# Nanobody variants against a bacterial tetratricopeptide repeat protein

Target, a bacterial tetratricopeptide repeat protein: MAEQKKTRRQTLEELVAKKPDDAFSRYGLAMECMNSGDPSAADQHFRALLERNADYVPAYLMYGQLLARESRTSEAKRILSSGMAAAAKKGDQHARSEMETLLNELS

Starting nanobody, numbered sequentially along the chain: QLQLVESGGGLVQAGGSMRLSCAASGFTRIAEMGWHRQAPGKQRELVAKIFFGYPDYDDSVKGRFTISRDNTKNTVYLQMNSLKVEDTAVYYCAAVIFRPLGWVTYWGQGTQVTVSS

Predicted complex (target, then binder):
Amino acid sequence: MAEQKKTRRQTLEELVAKKPDDAFSRYGLAMECMNSGDPSAADQHFRALLERNADYVPAYLMYGQLLARESRTSEAKRILSSGMAAAAKKGDQHARSEMETLLNELS
Amino acid sequence: QLQLVESGGGLVQAGGSMRLSCAASGFTRIAEMGWHRQAPGKQRELVAKIFFGYPDYDDSVKGRFTISRDNTKNTVYLQMNSLKVEDTAVYYCAAVIFRPLGWVTYWGQGTQVTVSS
Repeated sequence: MAEQKKTRRQTLEELVAKKPDDAFSRYGLAMECMNSGDPSAADQHFRALLERNADYVPAYLMYGQLLARESRTSEAKRILSSGMAAAAKKGDQHARSEMETLLNELS
Repeated sequence: QLQLVESGGGLVQAGGSMRLSCAASGFTRIAEMGWHRQAPGKQRELVAKIFFGYPDYDDSVKGRFTISRDNTKNTVYLQMNSLKVEDTAVYYCAAVIFRPLGWVTYWGQGTQVTVSS
């Protein structure tokens, strides 16, 4: 009698397949992969997200955190620096400050 | 501050209808909104949720309750029809957001729904 419900990941995979350029759904998928212990899939989706949406500021902080957690510190620093520039361009000083804090911790 | 404000609860006769609303403020992006309920002496249980526009319902309310969300207002609604006495509970609004350590649920203070026979 098991209920046939889609997982959050399955739902997000379908959304991304239907709208591959939508930043919010791909961000959700990357975050779900990261939090469910699939850092390789999370990495792929964060990269695809930012390739299609370079101005999607929230992804830079989260991708930087993933990279730092995976001991990919040089890559984390580069992603966070890019994110600070994107945040500055959009006038998002809160996001810039958050990324600067993490960048300093890695230095 | 992050805040969820429920409204619309109260007393209604069995067979009647009621609509609950929950407005979220201070949140930037909310992946899921929904309703849970807790009857006296029971555990809080899922009633309905909407995740990226996909609704999901507990079997006990399918066909009677409808969840909808207005993303421009960060507001979720629960239309409750054909109400039964067993629907009596405190109804809690929930909002789920992404956090680095996982999905985090924020809760409202709850609104009482009482269905009389």

All structures and binding outcomes here come from computation, and none is measured.

## Step 1: F51Y+F98L+G102L

When F51Y+F98L+G102L is introduced into the starting nanobody, the first baseline, predicted binding declines. In the baseline, F51 in CDR2 rests against target R8, T11 and L12. In CDR3, F98 covers target F24, Y27, G28 and M31, and G102 grazes target N35. The variant cannot be placed reliably, so its contacts are unknown and no single replacement can be blamed.

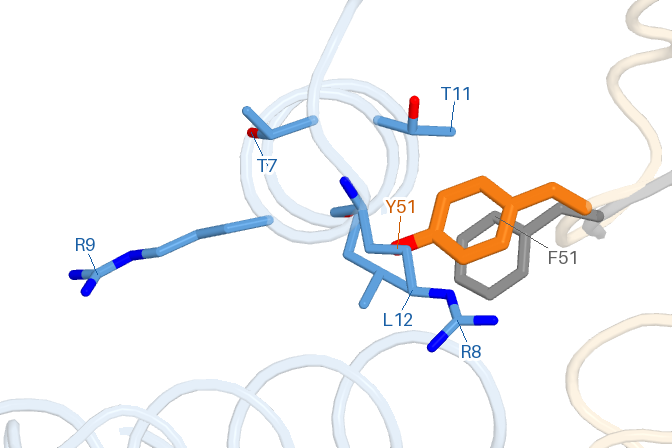
F51Y laid onto the baseline pose, with the old side chain in gray, the new one in orange and target T7, R8, R9, T11 and L12 in blue. These views use one predicted model apiece and draw its polar contacts as dashes; some don't hold up in repeat predictions, and the text doesn't count them.

## Step 2: I30W+F52Y+Y57A

The I30W+F52Y+Y57A variant's affinity is estimated to be lower than the baseline's. Binder F52 originally sits among target L12, L15, F24 and S25, while I30 and Y57 only brush target F24 and K5, respectively. A hydroxyl may be unwelcome in the largely nonpolar surroundings of F52, but the variant's pose is uncertain and the other replacements could also matter.

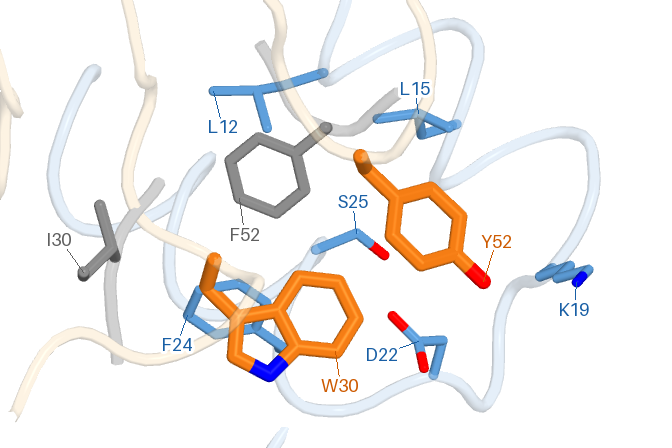
I30W+F52Y laid onto the baseline pose, near target L12, L15, F24 and S25.

## Step 3: F51E+F52Y+L101Y

With F51E+F52Y+L101Y, the nanobody is predicted to grip the target far less well. Both CDR2 phenylalanines become more polar, and L101, in marginal contact with target N35, grows larger. No dependable pose emerges. Disrupted hydrophobic packing around target L12 is a plausible cause, though the three effects cannot be separated.

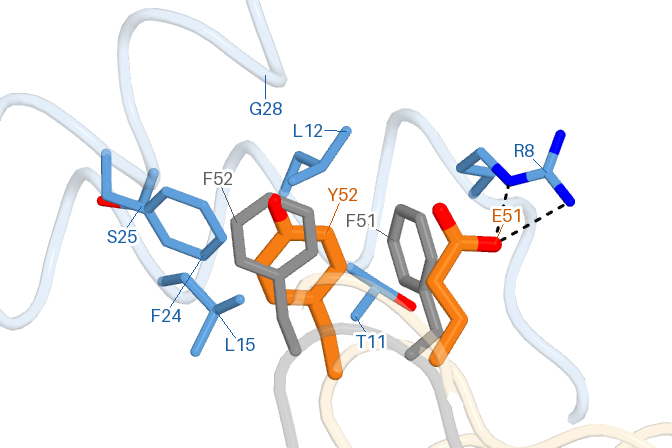
F51E+F52Y with target R8, T11, L12, L15, F24, S25 and G28.

## Step 4: F51Y

On its own, F51Y decreases the nanobody's predicted affinity. It adds just a hydroxyl to the ring that lies against target R8, T11 and L12. The variant has no trustworthy pose, but the result suggests that this helical surface has little room for a polar ring tip, or no partner for it. The starting nanobody remains the baseline.

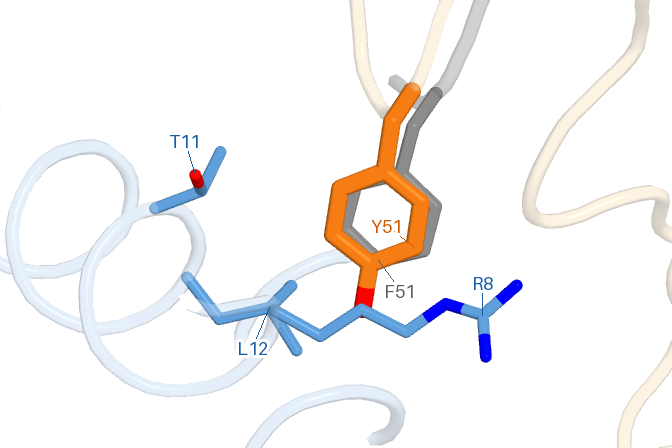
F51Y beside target R8, T11 and L12.

## Step 5: R29Q

When R29Q enters the baseline, modelled binding improves. At this CDR1 position, arginine and glutamine both lean on target F24 and hydrogen-bond to target Y56, so the contacts do not explain the gain. Possibly the shorter, neutral amide does the same job without the cost of partly burying a charge. R29Q is carried forward.

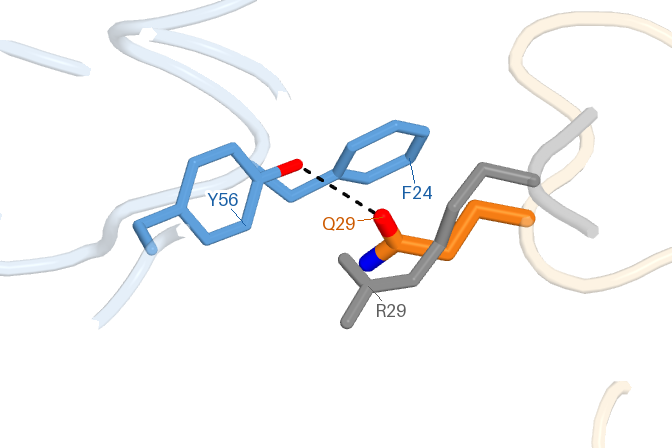
R29Q with target F24 and Y56.

## Step 6: Y57I+F98I+L101S

Affinity for the Y57I+F98I+L101S variant is estimated to be far higher than for the baseline. Binder F98 contacts target F24, Y27 and G28 in the current baseline, whereas I98 keeps the two aromatics and meets M31 in place of G28. Binder position 57 gives up a backbone hydrogen bond to target K5, and neighbouring D56 stops packing against that lysine. S101, like the leucine before it, only skims target N35.

A branched aliphatic side chain at 98 may fit the target helix better, but no variant tests that alone. All three replacements join the baseline.

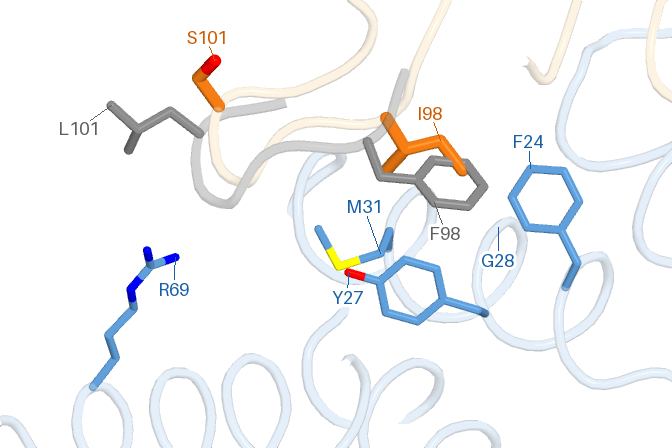
F98I+L101S with target F24, Y27, G28, M31 and R69.

## Step 7: R99G

With R99G, the nanobody is expected to hold the target more tightly. This CDR3 position has only glancing contact with target M31 and N35 before and after, but adjacent P100 gains a backbone hydrogen bond to target N35. Removing the long, charged side chain may let the loop settle against the helix. R99G is kept.

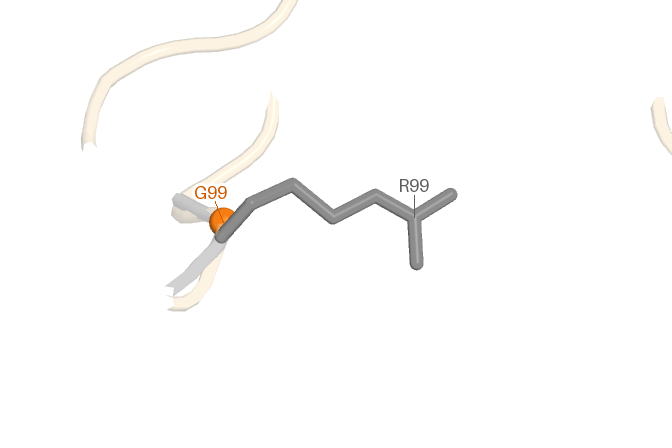
R99G, with no target residue near enough to be drawn.

## Step 8: T105E

The T105E replacement leaves computed affinity essentially unaltered. Neither threonine nor glutamate makes lasting contact with the target from this part of CDR3, which probably explains why the added charge matters so little. The baseline keeps T105.

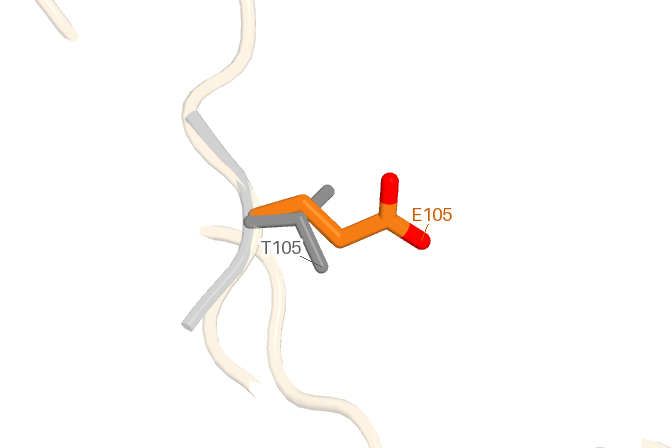
T105E, with no target residue within drawing range.

## Step 9: G102R

When G102R is made in the baseline, predicted binding holds steady. Both residues merely graze target N35. Tolerance of such a large change in size and charge suggests that the side chain points mostly toward solvent. The replacement is not kept.

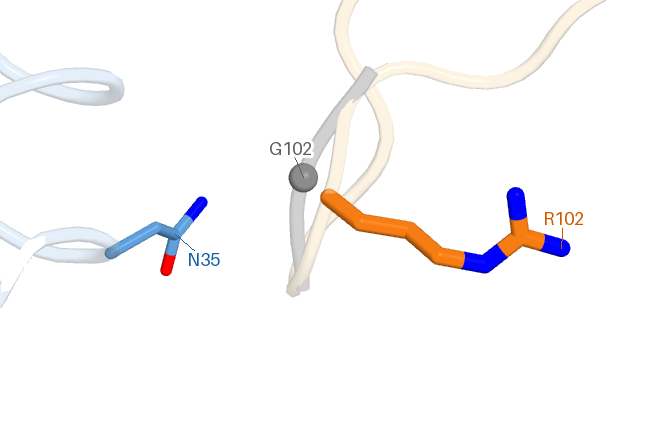
G102R beside target N35.

## Step 10: Q29F+E32G+F51D

The estimated affinity of Q29F+E32G+F51D is far below the baseline's. The nanobody docks differently: position 29 leaves target F24 and Y56 for R8, T11 and L12, the patch that binder F51 normally covers, while D51 ends up against target F24. Glycine cannot replace the salt bridge from binder E32 to target R8. Changing three contact residues together apparently undermines the original pose, and the variant is set aside.

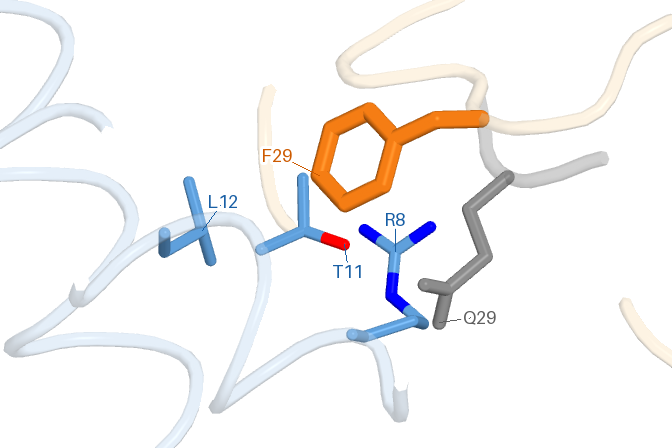
Q29F near target R8, T11 and L12, with the baseline nanobody laid onto the variant's pose.

## Step 11: A31P+Y54V+G99L

With A31P+Y54V+G99L, the modelled grip on the target is about the same. P31 makes fuller contact with target F24 than alanine does, V54 retains the tyrosine's contacts with target T11 and L15, and L99 forms a backbone hydrogen bond to target N35. Meanwhile, binder E32 loses its salt bridge to target R8, and I98 no longer packs against target F24 and Y27. Gains and losses may cancel. The baseline is unchanged.

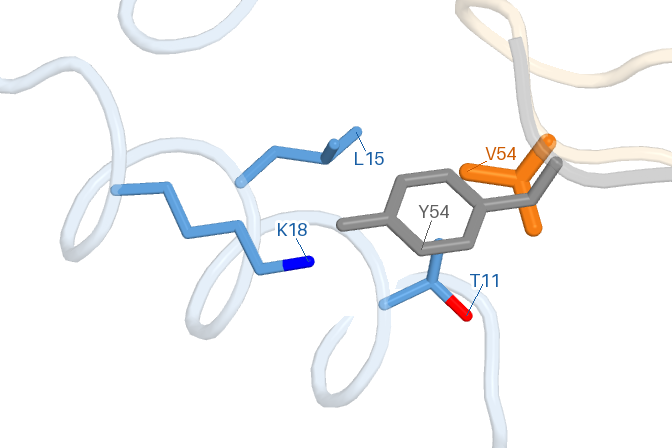
Y54V with target T11, L15 and K18.

## Step 12: E32D

Within the nanobody, E32D sharply decreases predicted affinity. Aspartate keeps the charge but is one methylene shorter, and the salt bridge to target R8 disappears. Binder P100 also loses its hydrogen bond to target N35, and W103 its packing against the target's own E32. New contacts from A31 to target F24 and from F51 to target L15 do not compensate.

Reach seems to matter here. Since step 11 loses the same bridge at no net cost, the wider rearrangement may contribute too. The baseline keeps glutamate.

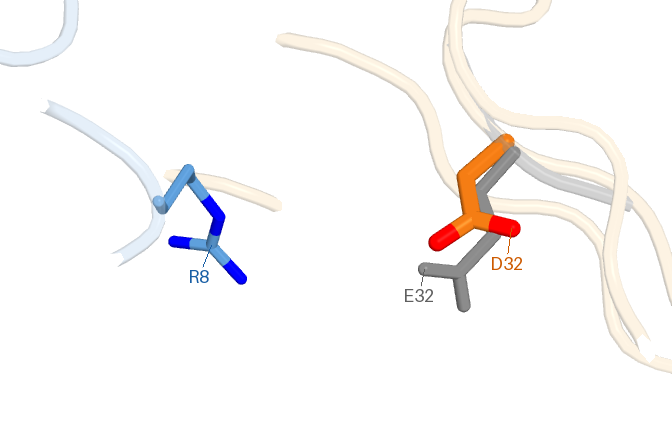
Binder E32D beside target R8.

## Step 13: Q29W

When Q29W is introduced, computed binding declines steeply. Tryptophan lies against target F24 and Y56 but lacks the glutamine's hydrogen bond to Y56, and the bond from binder P100 to target N35 is lost as well. Taken with step 5, this suggests that a modestly sized polar side chain suits the site better than a large one. Q29 stays.

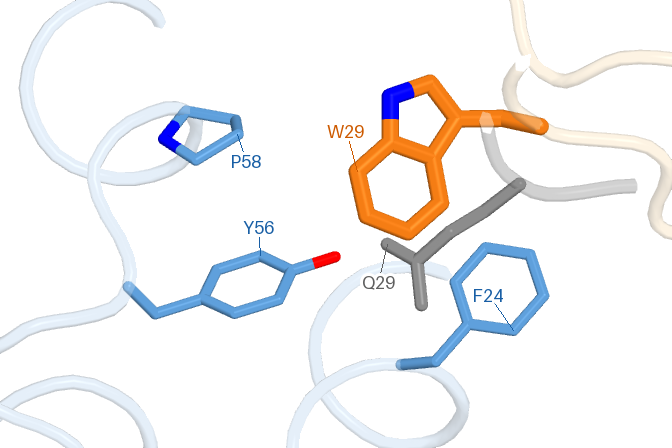
Q29W with target F24, Y56 and P58.

## Step 14: F52T

The F52T variant's affinity is estimated to be much lower than the baseline's. Phenylalanine spans target L12, L15, F24 and S25, whereas threonine reaches only L15. The salt bridge to target R8, the P100 bond to target N35 and the packing of W103 against target E32 all go too. The ring probably fills a hollow between helices and thereby steadies the rest of the interface. F52 is retained.

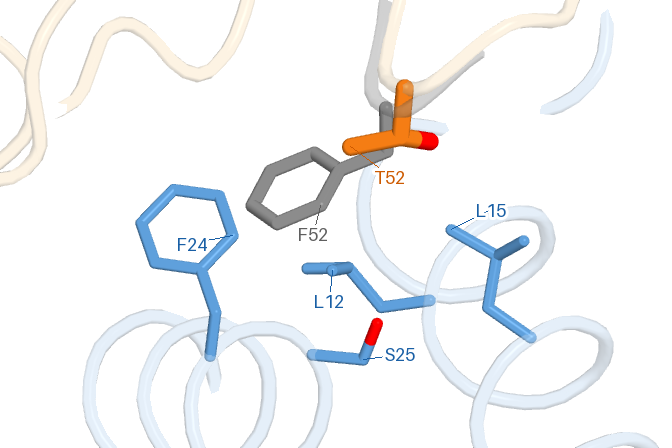
F52T among target L12, L15, F24 and S25.

## Step 15: F51E

With F51E, the predicted hold on the target is far weaker. Glutamate loses target L12 and scarcely meets R8 and T11, and the same three contacts elsewhere vanish as in step 14. Although target R8 is positive, the new acid forms no salt bridge with it. As with F51Y, the likely lesson is that this patch prefers a nonpolar partner. F51 stays.

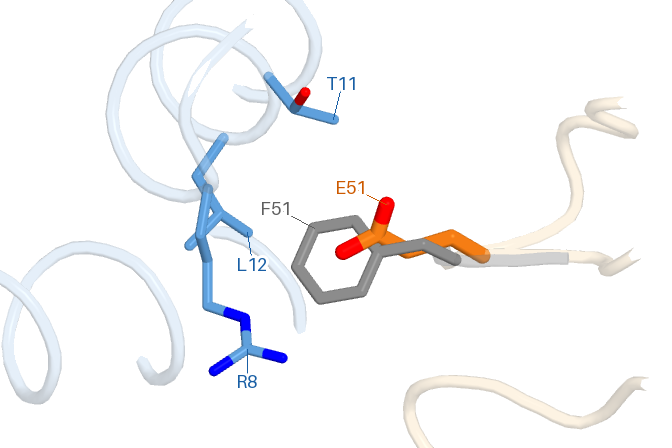
F51E with target R8, T11 and L12.

## Step 16: W103Y

The W103Y replacement makes little difference to expected affinity. Tyrosine still rests on target R8 and hydrogen-bonds to target E32, although packing against target L12 and E32 is lost, along with the P100 bond to target N35. An aromatic ring bearing a hydrogen-bond donor appears sufficient here, and the P100 bond does not seem indispensable. The baseline keeps W103.

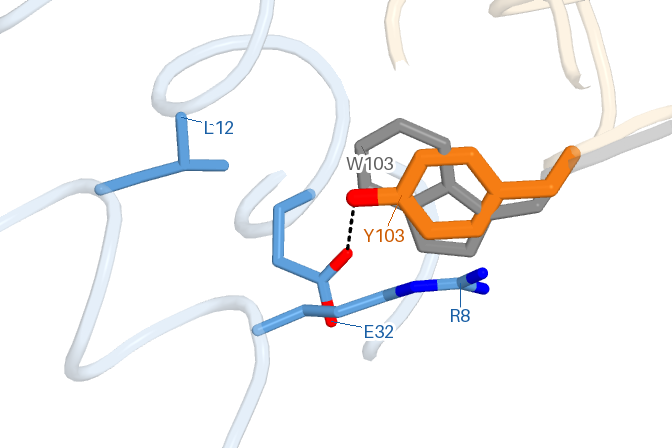
W103Y with target R8, L12 and E32.

## The best design and what the target favors

The best design is the baseline from step 7, carrying R29Q+Y57I+F98I+R99G+L101S. It has a confidently modelled interface and is predicted to bind far better than the starting nanobody.

Sequence: QLQLVESGGGLVQAGGSMRLSCAASGFTQIAEMGWHRQAPGKQRELVAKIFFGYPDIDDSVKGRFTISRDNTKNTVYLQMNSLKVEDTAVYYCAAVIIGPSGWVTYWGQGTQVTVSS

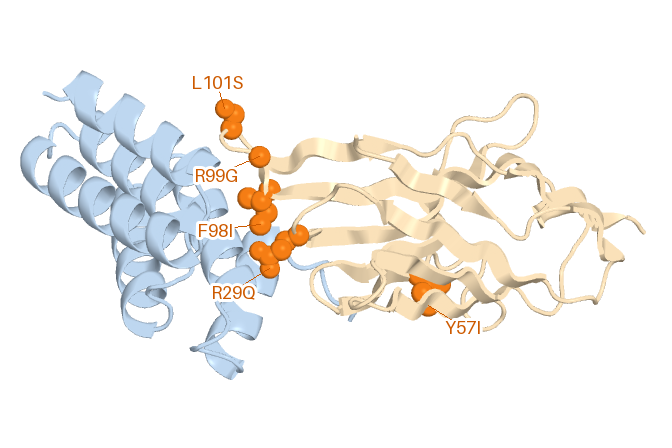
The whole complex, with the target in pale blue, the nanobody in pale orange and the side chains that differ from the start as orange spheres.

The predictions favor a hydrophobic core in CDR2, with F51 against target R8, T11 and L12, and F52 among target L12, L15, F24 and S25. Beside them, Y54 covers target T11 and L15, and D56 pairs with target K5. In CDR1, they favor glutamate at 32, long enough to reach target R8, and glutamine at 29, which touches target F24 and hydrogen-bonds to target Y56.

In CDR3, the preferred design places I98 against target F24, Y27 and M31, though its benefit is seen only together with I57 and S101. Glycine is favored over arginine at 99, and either tryptophan or tyrosine at 103 can link target R8 and E32. Positions 102 and 105 accept the charged residues tried, without gain.

The predictions argue against adding a hydroxyl or an acid at binder position 51, trading the ring at 52 for a small polar side chain, shortening the acid at 32, or placing a bulky aromatic at 29.